Researcher: The target is an actinomycete transcriptional regulator containing an XRE-family HTH domain: MMLRTLIGQVLRRTRMAQGKTLREVSELAGVSIGHLSEVERGRKEPSSELLDAICRALGLTLFDLLLAVLREAQQQPQRIDLRQGRFELADRTLRAQLPTRRGDFRLAA

The starting nanobody, numbered sequentially along its chain, is: QVQLVESGGGLVQAGGSLRLSCAASGSISSINVMGWYRQAPGKQRELVAAINSAGGKYYADSVKGRFTLSRDNAKNTVYLQMNSLKPEDTAVYYCNVHSGGNYWGQGTQVTVSS

Modelled complex:
């Protein structure tokens, strides 16, 4: 599972727990509904600016987000993949994926 | 951790104005969202207006142009100026703050008579 998928799941869960629609959060954040939807679904890597805007619209600090992402990753045990492109490490602790071709590292959470 | 004190509700005739205020105290993060929800009898709660710490705002379509939300960051206080009130605005208004958690005021009744 990619890091963007975990981030998207956390953001969606946070929005829904607040009882807010995509439109409400998108207007608060100053971003399009489509961009927010794609980020929540894990279909788009959010820029630093986009992620910050969404977090501010949800009242999340960076620490809140990172803690929630860590918890999300802990609920998805995965075997360790040690090869480039074919072995994946567990997430941020024992389940983090091993980088492929150095410098293109993604967490499969 | 966060305490909310609401004020400003009451009874007003249609076309009148009210100003709600909500002061937040306690452990409030500089990254927060403050705003107002309302719930009329037999209806679901709806978001009326919200403002984040960077000045981003939301207004429900039913209140745009009539309601103005503002905040005083030094006092962690949000204000809802409600003008041109209609009987449809009659509801209990709840202050809401998202700041590391989700916090609600006790609610204040706004009644608009025709």
């Amino acid at each position: 599972m990619m890091l963007r998928t975990l981030i998207g799941q956390v953001l969606r869960r946070t929005r829904m727990a607040q009882g807010k629609t995509l439109r409400e959060v998108s207007e608060l954040a100053g971003v399009s509904i489509g961009h927010l939807s794609e980020v929540e679904r894990g279909r788009k890597e959010p820029s630093s600016e986009l992620l910050d805007a969404i977090c501010r619209a949800l009242g999340l600090t960076l620490f809140d987000l990172l803690l929630a992402v860590l918890r999300e990753a802990q609920q998805q045990p995965q075997r360790i993949d040690l090869r480039q492109g074919r072995f994946e490490l567990a997430d941020r602790t024992l389940r983090a994926q091993l980088p492929t071709r150095r410098g293109d590292f993604r967490l499969a959470a | 951790q966060v305490q909310l004190v609401e004020s400003g509700g009451g009874l007003v005739q249609a076309g009148g104005s009210l100003r709600l205020s909500c002061a937040a105290s306690g452990s409030i993060s500089s990254i927060n969202v403050m705003g107002w929800y309302r719930q009329a009898p037999g209806k679901q709660r709806e978001l009326v207006a919200a403002i984040n710490s960077a000045g981003g705002k939301y207004y429900a379509d039913s209140v745009k142009g009539r309601f103005t939300l503002s905040r005083d960051n030094a006092k962690n206080t949000v204000y809802l100026q409600m003008n041109s009130l209609k009987p449809e605005d009659t509801a209990v208004y709840y202050c809401n703050v998202h700041s590391g958690g989700n916090y609600w005021g006790q609610g204040t009744q706004v009644t608009v008579s025709s």

Modeller: Every structure and binding effect here is inferred by computation rather than observed.

Researcher: After Ile31 to Phe in the binder's CDR1, how well does it bind?

Modeller: Less well, the predictions say. Ile31 rests against the target's Arg56, Gly59, Leu60 and Thr61. Phe loses Gly59, and although the binder's Ser53 gains a hydrogen bond to that arginine, the ring seems a poorer fit. The starting design remains the running best.

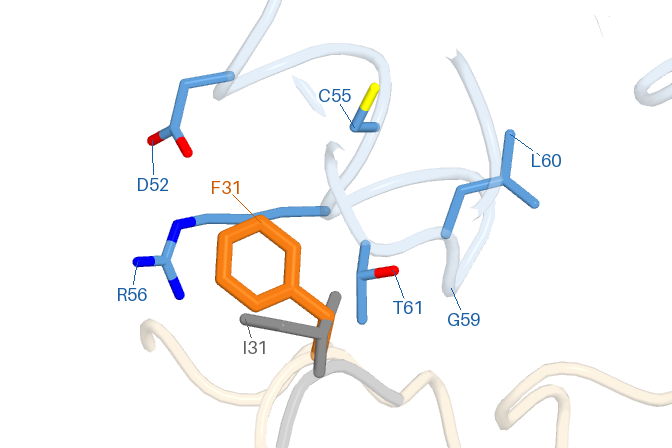
Ile31 to Phe beside the target's Arg56, Gly59, Leu60 and Thr61, with the old side chain gray, the new one orange and target residues blue. These views use one predicted model apiece and draw its polar contacts as dashes; only those that persist from model to model count as bonds in the text.

Researcher: Does Ala54 to Met in CDR2 weaken or strengthen the association?

Modeller: It is predicted to weaken it. Ala only grazes the target's Arg56, while Met lies against it. The added contact doesn't explain the loss, and Ala stays.

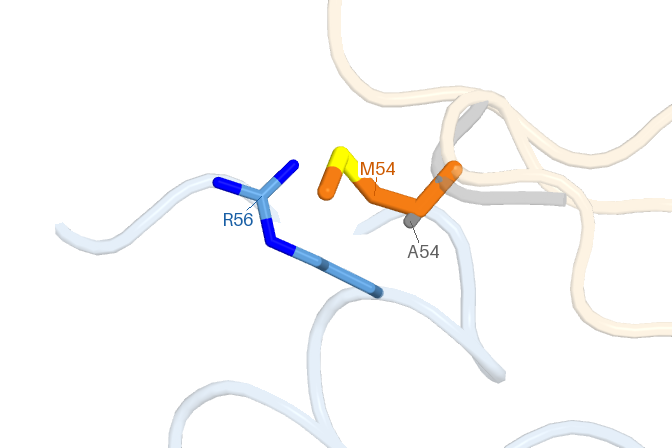
Ala54 to Met with the target's Arg56.

Researcher: Is Ser53 to Asp, also in CDR2, a neutral replacement?

Modeller: No, it is predicted to help. Ser hardly reaches the target's Arg56, whereas Asp forms a salt bridge with it. Pairing opposite charges probably accounts for the gain, and this candidate becomes the running best.

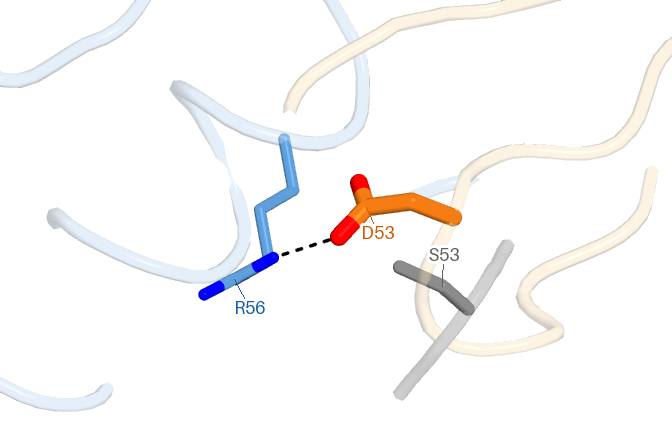
Ser53 to Asp with the target's Arg56.

Researcher: Is binding lower or higher after Ile31 to Val?

Modeller: Essentially the same, as modelled. Val keeps Ile's contacts with the target's Arg56, Gly59, Leu60 and Thr61, so a slightly shorter branched side chain appears sufficient. With nothing gained, Ile stays.

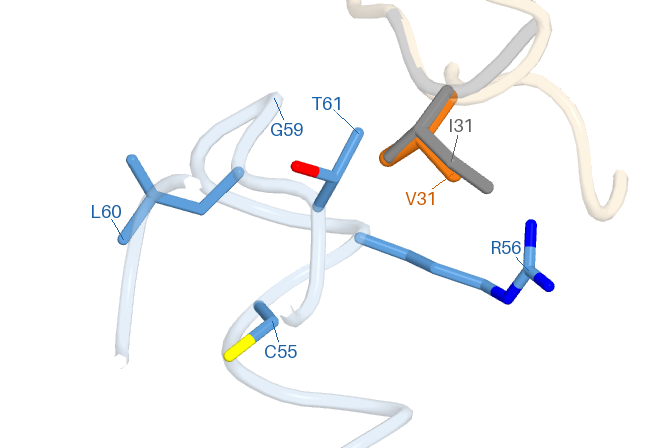
Ile31 to Val near the target's Arg56, Gly59, Leu60 and Thr61.

Researcher: Is Gly56 to Tyr in the binder's CDR2 a gain or a loss?

Modeller: A predicted loss. Gly skims the target's Leu28, and Tyr settles against both Leu28 and Gly30. The binder's Asn52 gains a hydrogen bond to the Leu28 backbone but leaves the target's Arg56, perhaps a poor trade. Gly stays.

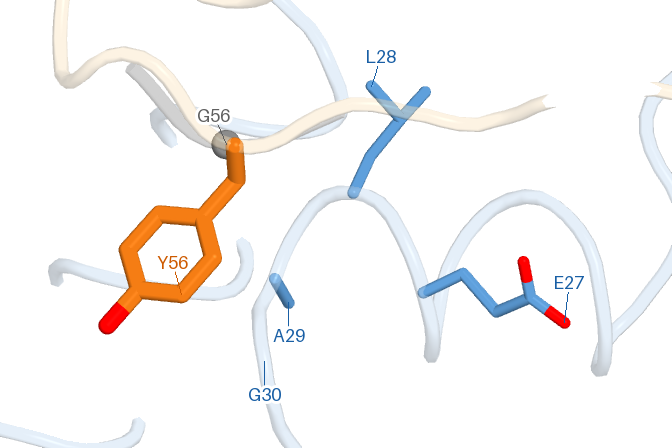
Gly56 to Tyr beside the target's Leu28 and Gly30.

Researcher: How well does the binder do after His98 to Lys in CDR3?

Modeller: Probably far less well. His hydrogen-bonds to the target's Gln18 and Lys20 and lies against Gln18. With Lys, no reliable binding arrangement emerges, so its contacts are unknown. Repulsion from Lys20 is a plausible cause, and His stays.

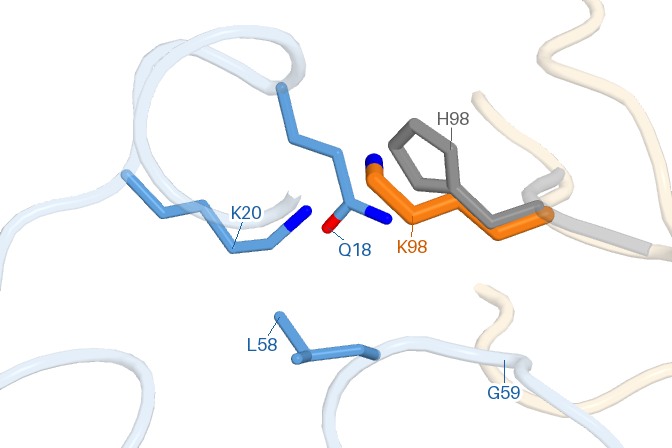
His98 to Lys, laid onto the earlier design's pose, near the target's Gln18 and Lys20.

Researcher: Does Ile31 to Trp weaken or strengthen binding?

Modeller: It weakens predicted binding. Trp reaches the target's Asp52 and Cys55 and keeps Arg56, Leu60 and Thr61, but like Phe it loses Gly59. This spot seems to suit branched aliphatic side chains better than rings, so Ile remains.

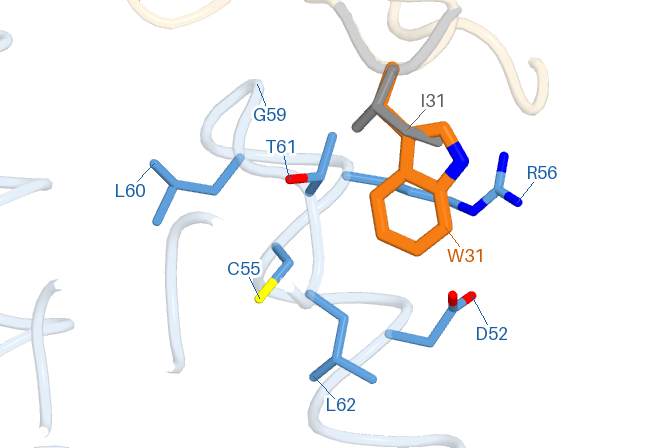
Ile31 to Trp among the target's Asp52, Cys55, Arg56, Gly59, Leu60 and Thr61.

Researcher: Is Gly100 to Arg in CDR3 neutral?

Modeller: Yes, as computed. Gly lies at the fringe of the target's Gly59 and Asp64, and Arg makes a salt bridge with Asp64. The cost of ordering a long side chain may cancel that benefit. The running best keeps Gly.

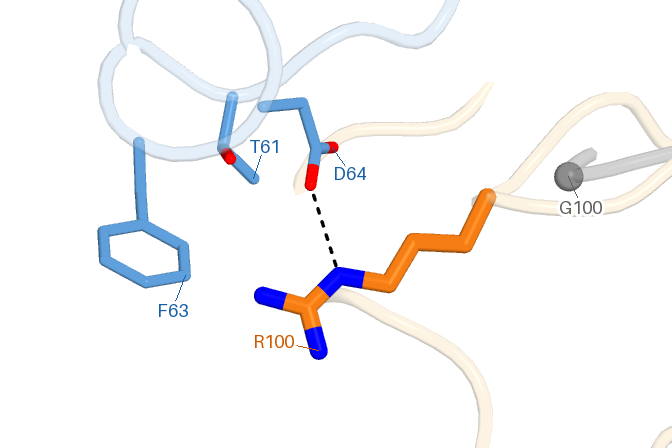
Gly100 to Arg near the target's Thr61, Phe63 and Asp64.

Researcher: Is binding lower or higher with Asp53 to Tyr in CDR2?

Modeller: Much lower, by prediction. Tyr lies against the target's Arg56 and hydrogen-bonds to it, but the salt bridge is gone. The binder's Ile31 also loses that arginine, while its Asn52 gains a hydrogen bond to the target's Leu28 backbone. A compact acid seems the better partner, and Asp stays.

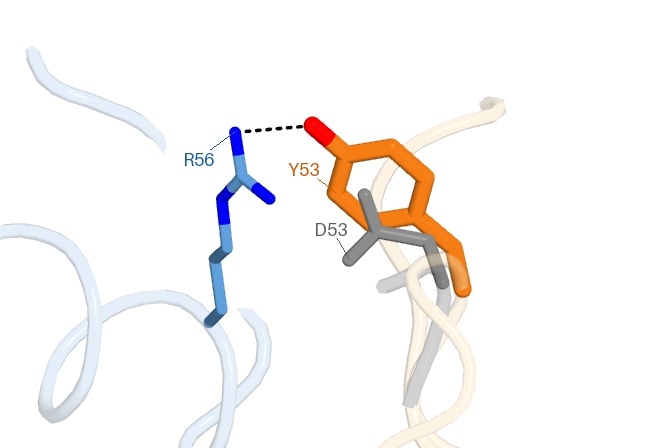
Asp53 to Tyr with the target's Arg56.

Researcher: Is His98 to Asn in CDR3 a gain or a loss?

Modeller: A predicted gain. Asn gives up the hydrogen bond to the target's Gln18 but still rests against it and still hydrogen-bonds to Lys20. The binder's framework Leu47 also gains contact with Lys20. Given the Lys candidate, a small, uncharged polar group seems to suit this spot. Asn98 joins Asp53 in the running best.

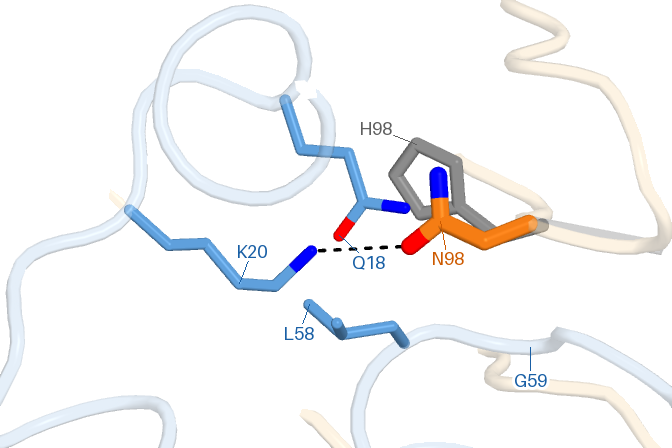
His98 to Asn near the target's Gln18 and Lys20.

Researcher: After Val33 to Trp in CDR1, how well does it bind?

Modeller: Probably much less well. Val nestles against the target's Ala57 and Leu58, while the Trp candidate cannot be placed on the target with any confidence. The large ring may simply lack room, and Val stays.

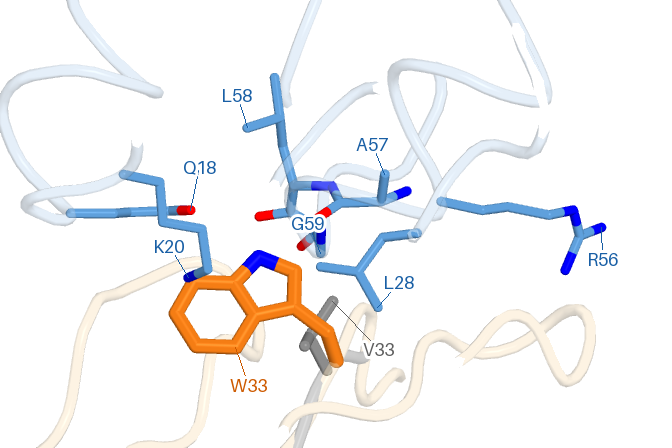
Val33 to Trp, laid onto the earlier design's pose, near the target's Ala57 and Leu58.

Researcher: Does Val33 to Asn weaken or strengthen the association?

Modeller: It weakens it greatly in the model. Asn trades the nonpolar contacts with the target's Ala57 and Leu58 for a hydrogen bond to the Ala57 backbone. The binder's Asn52 moves from the target's Arg56 to Leu28, which the binder's Tyr58 loses, and Asn98 gains a hydrogen bond to the target's Gln18. Polar bonds apparently cannot replace Val's fit, so Val remains.

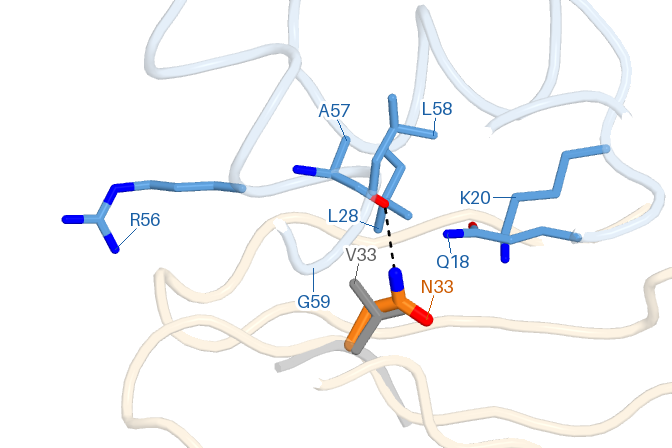
Val33 to Asn, with the old binder laid onto the new pose, near the target's Leu28, Ala57 and Leu58.

Researcher: Is Asn96 to Gly in CDR3 a neutral change?

Modeller: No, it is predicted to be very detrimental. Asn only brushes the target's Lys20, and Gly has no consistent contact. Yet the binder shifts, bringing its Arg45 against the target's Phe105. So slight a lost contact explains little, though Asn may help hold the loop's shape. It stays.

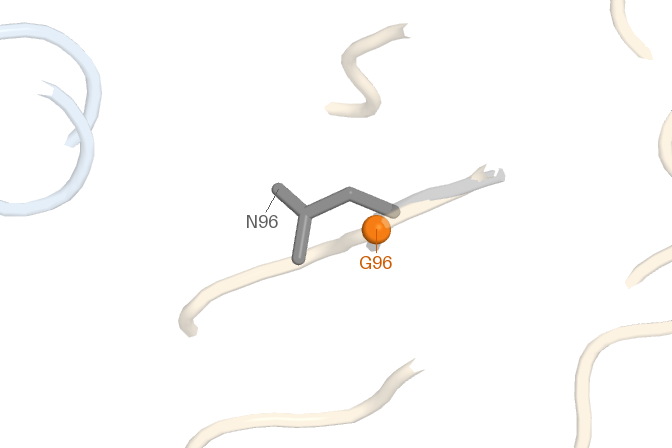
Asn96 to Gly, with the old binder laid onto the new pose and no target residue close enough to draw.

Researcher: Is binding lower or higher after Val33 to Ile?

Modeller: Far lower, as predicted. Val's close fit against the target's Ala57 and Leu58 gives way to glancing contacts with these and their neighbours, and the binder's Asn52 loses the target's Arg56. Together with Trp and Asn, this suggests that both size and nonpolar character matter here. Val stays.

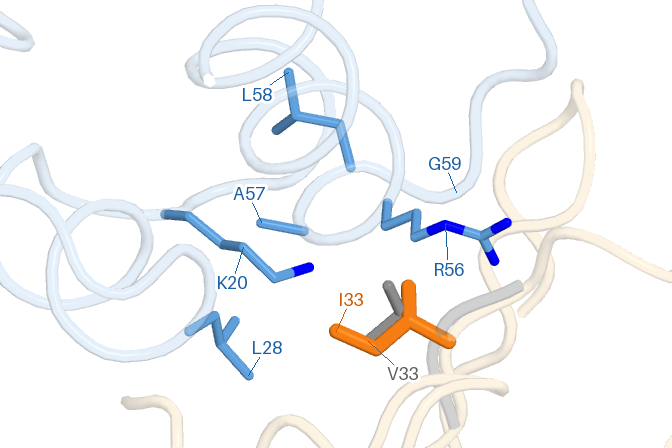
Val33 to Ile among the target's Lys20, Leu28, Arg56, Ala57, Leu58 and Gly59.

Researcher: Is Lys57 to Ser in the binder's CDR2 a gain or a loss?

Modeller: Seemingly neither, on the predictions. Both side chains only skirt the target's Glu27 and Leu28, so the positive charge appears to contribute little. The running best keeps Lys.

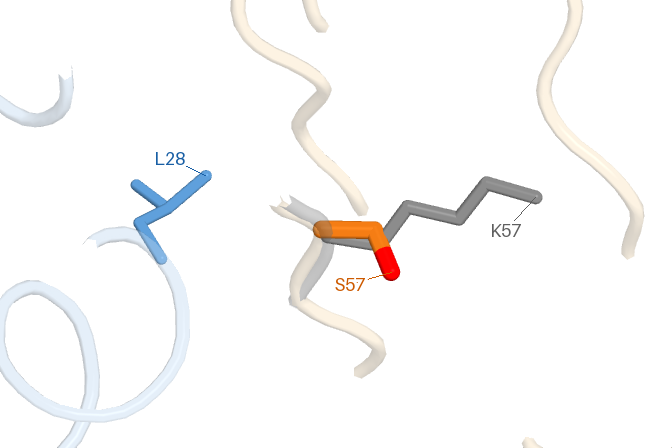
Lys57 to Ser near the target's Leu28.

Researcher: How well does the binder do after Asn52 to Trp in CDR2?

Modeller: Probably far worse. Asn rests on the target's Arg56. Trp keeps that contact and adds Leu28 and a hydrogen bond to the Arg56 backbone, but the binder shifts. Its framework Tyr37 and Arg45 pick up the target's Glu24, and Arg45 also bonds to the Gly19 backbone. Meanwhile its Ile31 loses the target's Arg56 and Gly59, and its Val33 loses Ala57. The bulk seems to unseat CDR1, so Asn stays.

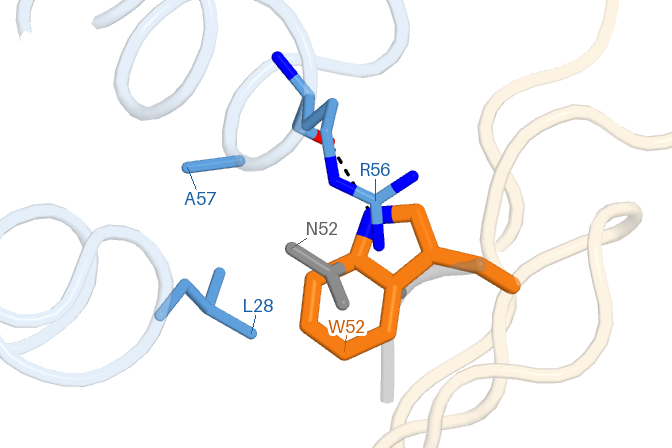
Asn52 to Trp beside the target's Leu28, Arg56 and Ala57.

Researcher: Does Asn102 to His in CDR3 weaken or strengthen binding?

Modeller: It is expected to weaken it. Asn makes faint contact with the target's Ala17 and Gln18, and His leans on Gln18. The contacts offer no clear reason for the drop, and Asn stays.

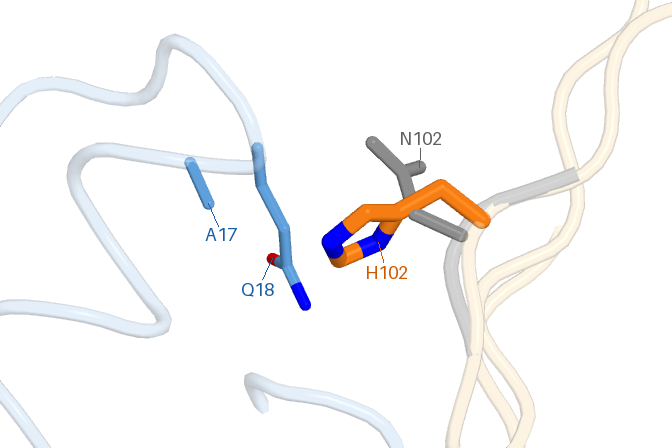
Asn102 to His near the target's Ala17 and Gln18.

Researcher: Is Tyr58 to His in the binder's CDR2 neutral?

Modeller: No, the predicted loss is large. Tyr spans the target's Glu24, Glu27 and Leu28, while His keeps only Glu27. The binder's Ile31 gains the target's Leu60, but its Val33 loses Leu58 and its Tyr37 loses hydrogen bonds to Lys20 and the Gln18 backbone. The larger ring may steady the whole interface, and Tyr stays.

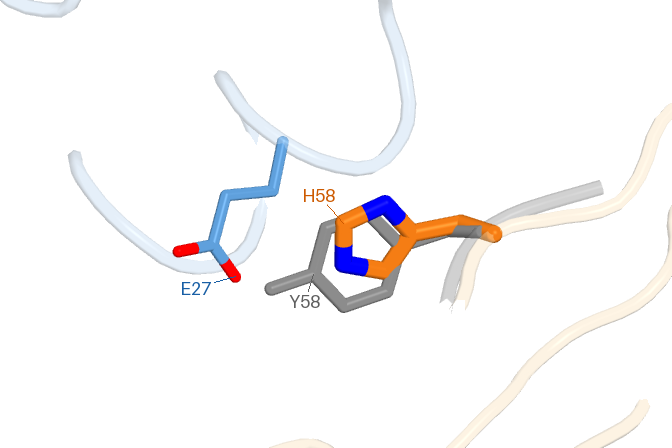
Tyr58 to His, with the old binder laid onto the new pose, beside the target's Glu27.

Researcher: Which design is best overall?

Modeller: The one carrying Ser53 to Asp and His98 to Asn. It has a confidently modelled interface and is predicted to bind far better than the start: QVQLVESGGGLVQAGGSLRLSCAASGSISSINVMGWYRQAPGKQRELVAAINDAGGKYYADSVKGRFTLSRDNAKNTVYLQMNSLKPEDTAVYYCNVNSGGNYWGQGTQVTVSS

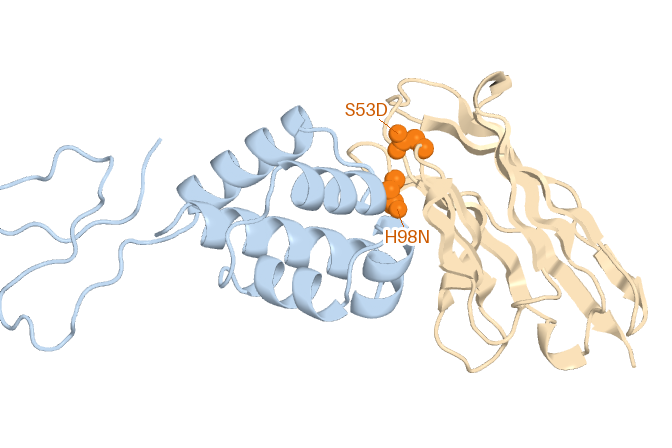
The final complex, with the target pale blue, the binder pale orange and the side chains that differ from the start as orange spheres.

Researcher: What does this target want from a binder?

Modeller: The predictions favor an acid at binder position 53 facing the target's Arg56, and a small, uncharged polar residue at 98 beside the target's Gln18 and Lys20. They favor Val at 33 against the target's Ala57 and Leu58, Ile or Val at 31 by its Gly59 loop, and Tyr at 58 across its Glu24, Glu27 and Leu28. The binder's Asn52 and Asn96 are best kept. Its framework also takes part, with Tyr37 and Leu47 meeting the target's Lys20 and Asp61 pairing with Arg23, though none of these is varied.

The predictions disfavor large rings at binder positions 31, 33, 52, 53 and 56, Lys at 98, and even modest changes at 33. Extra contacts at 54, 100 and 102 bring no predicted benefit, so preserving the existing fit appears to matter more than touching more of the target.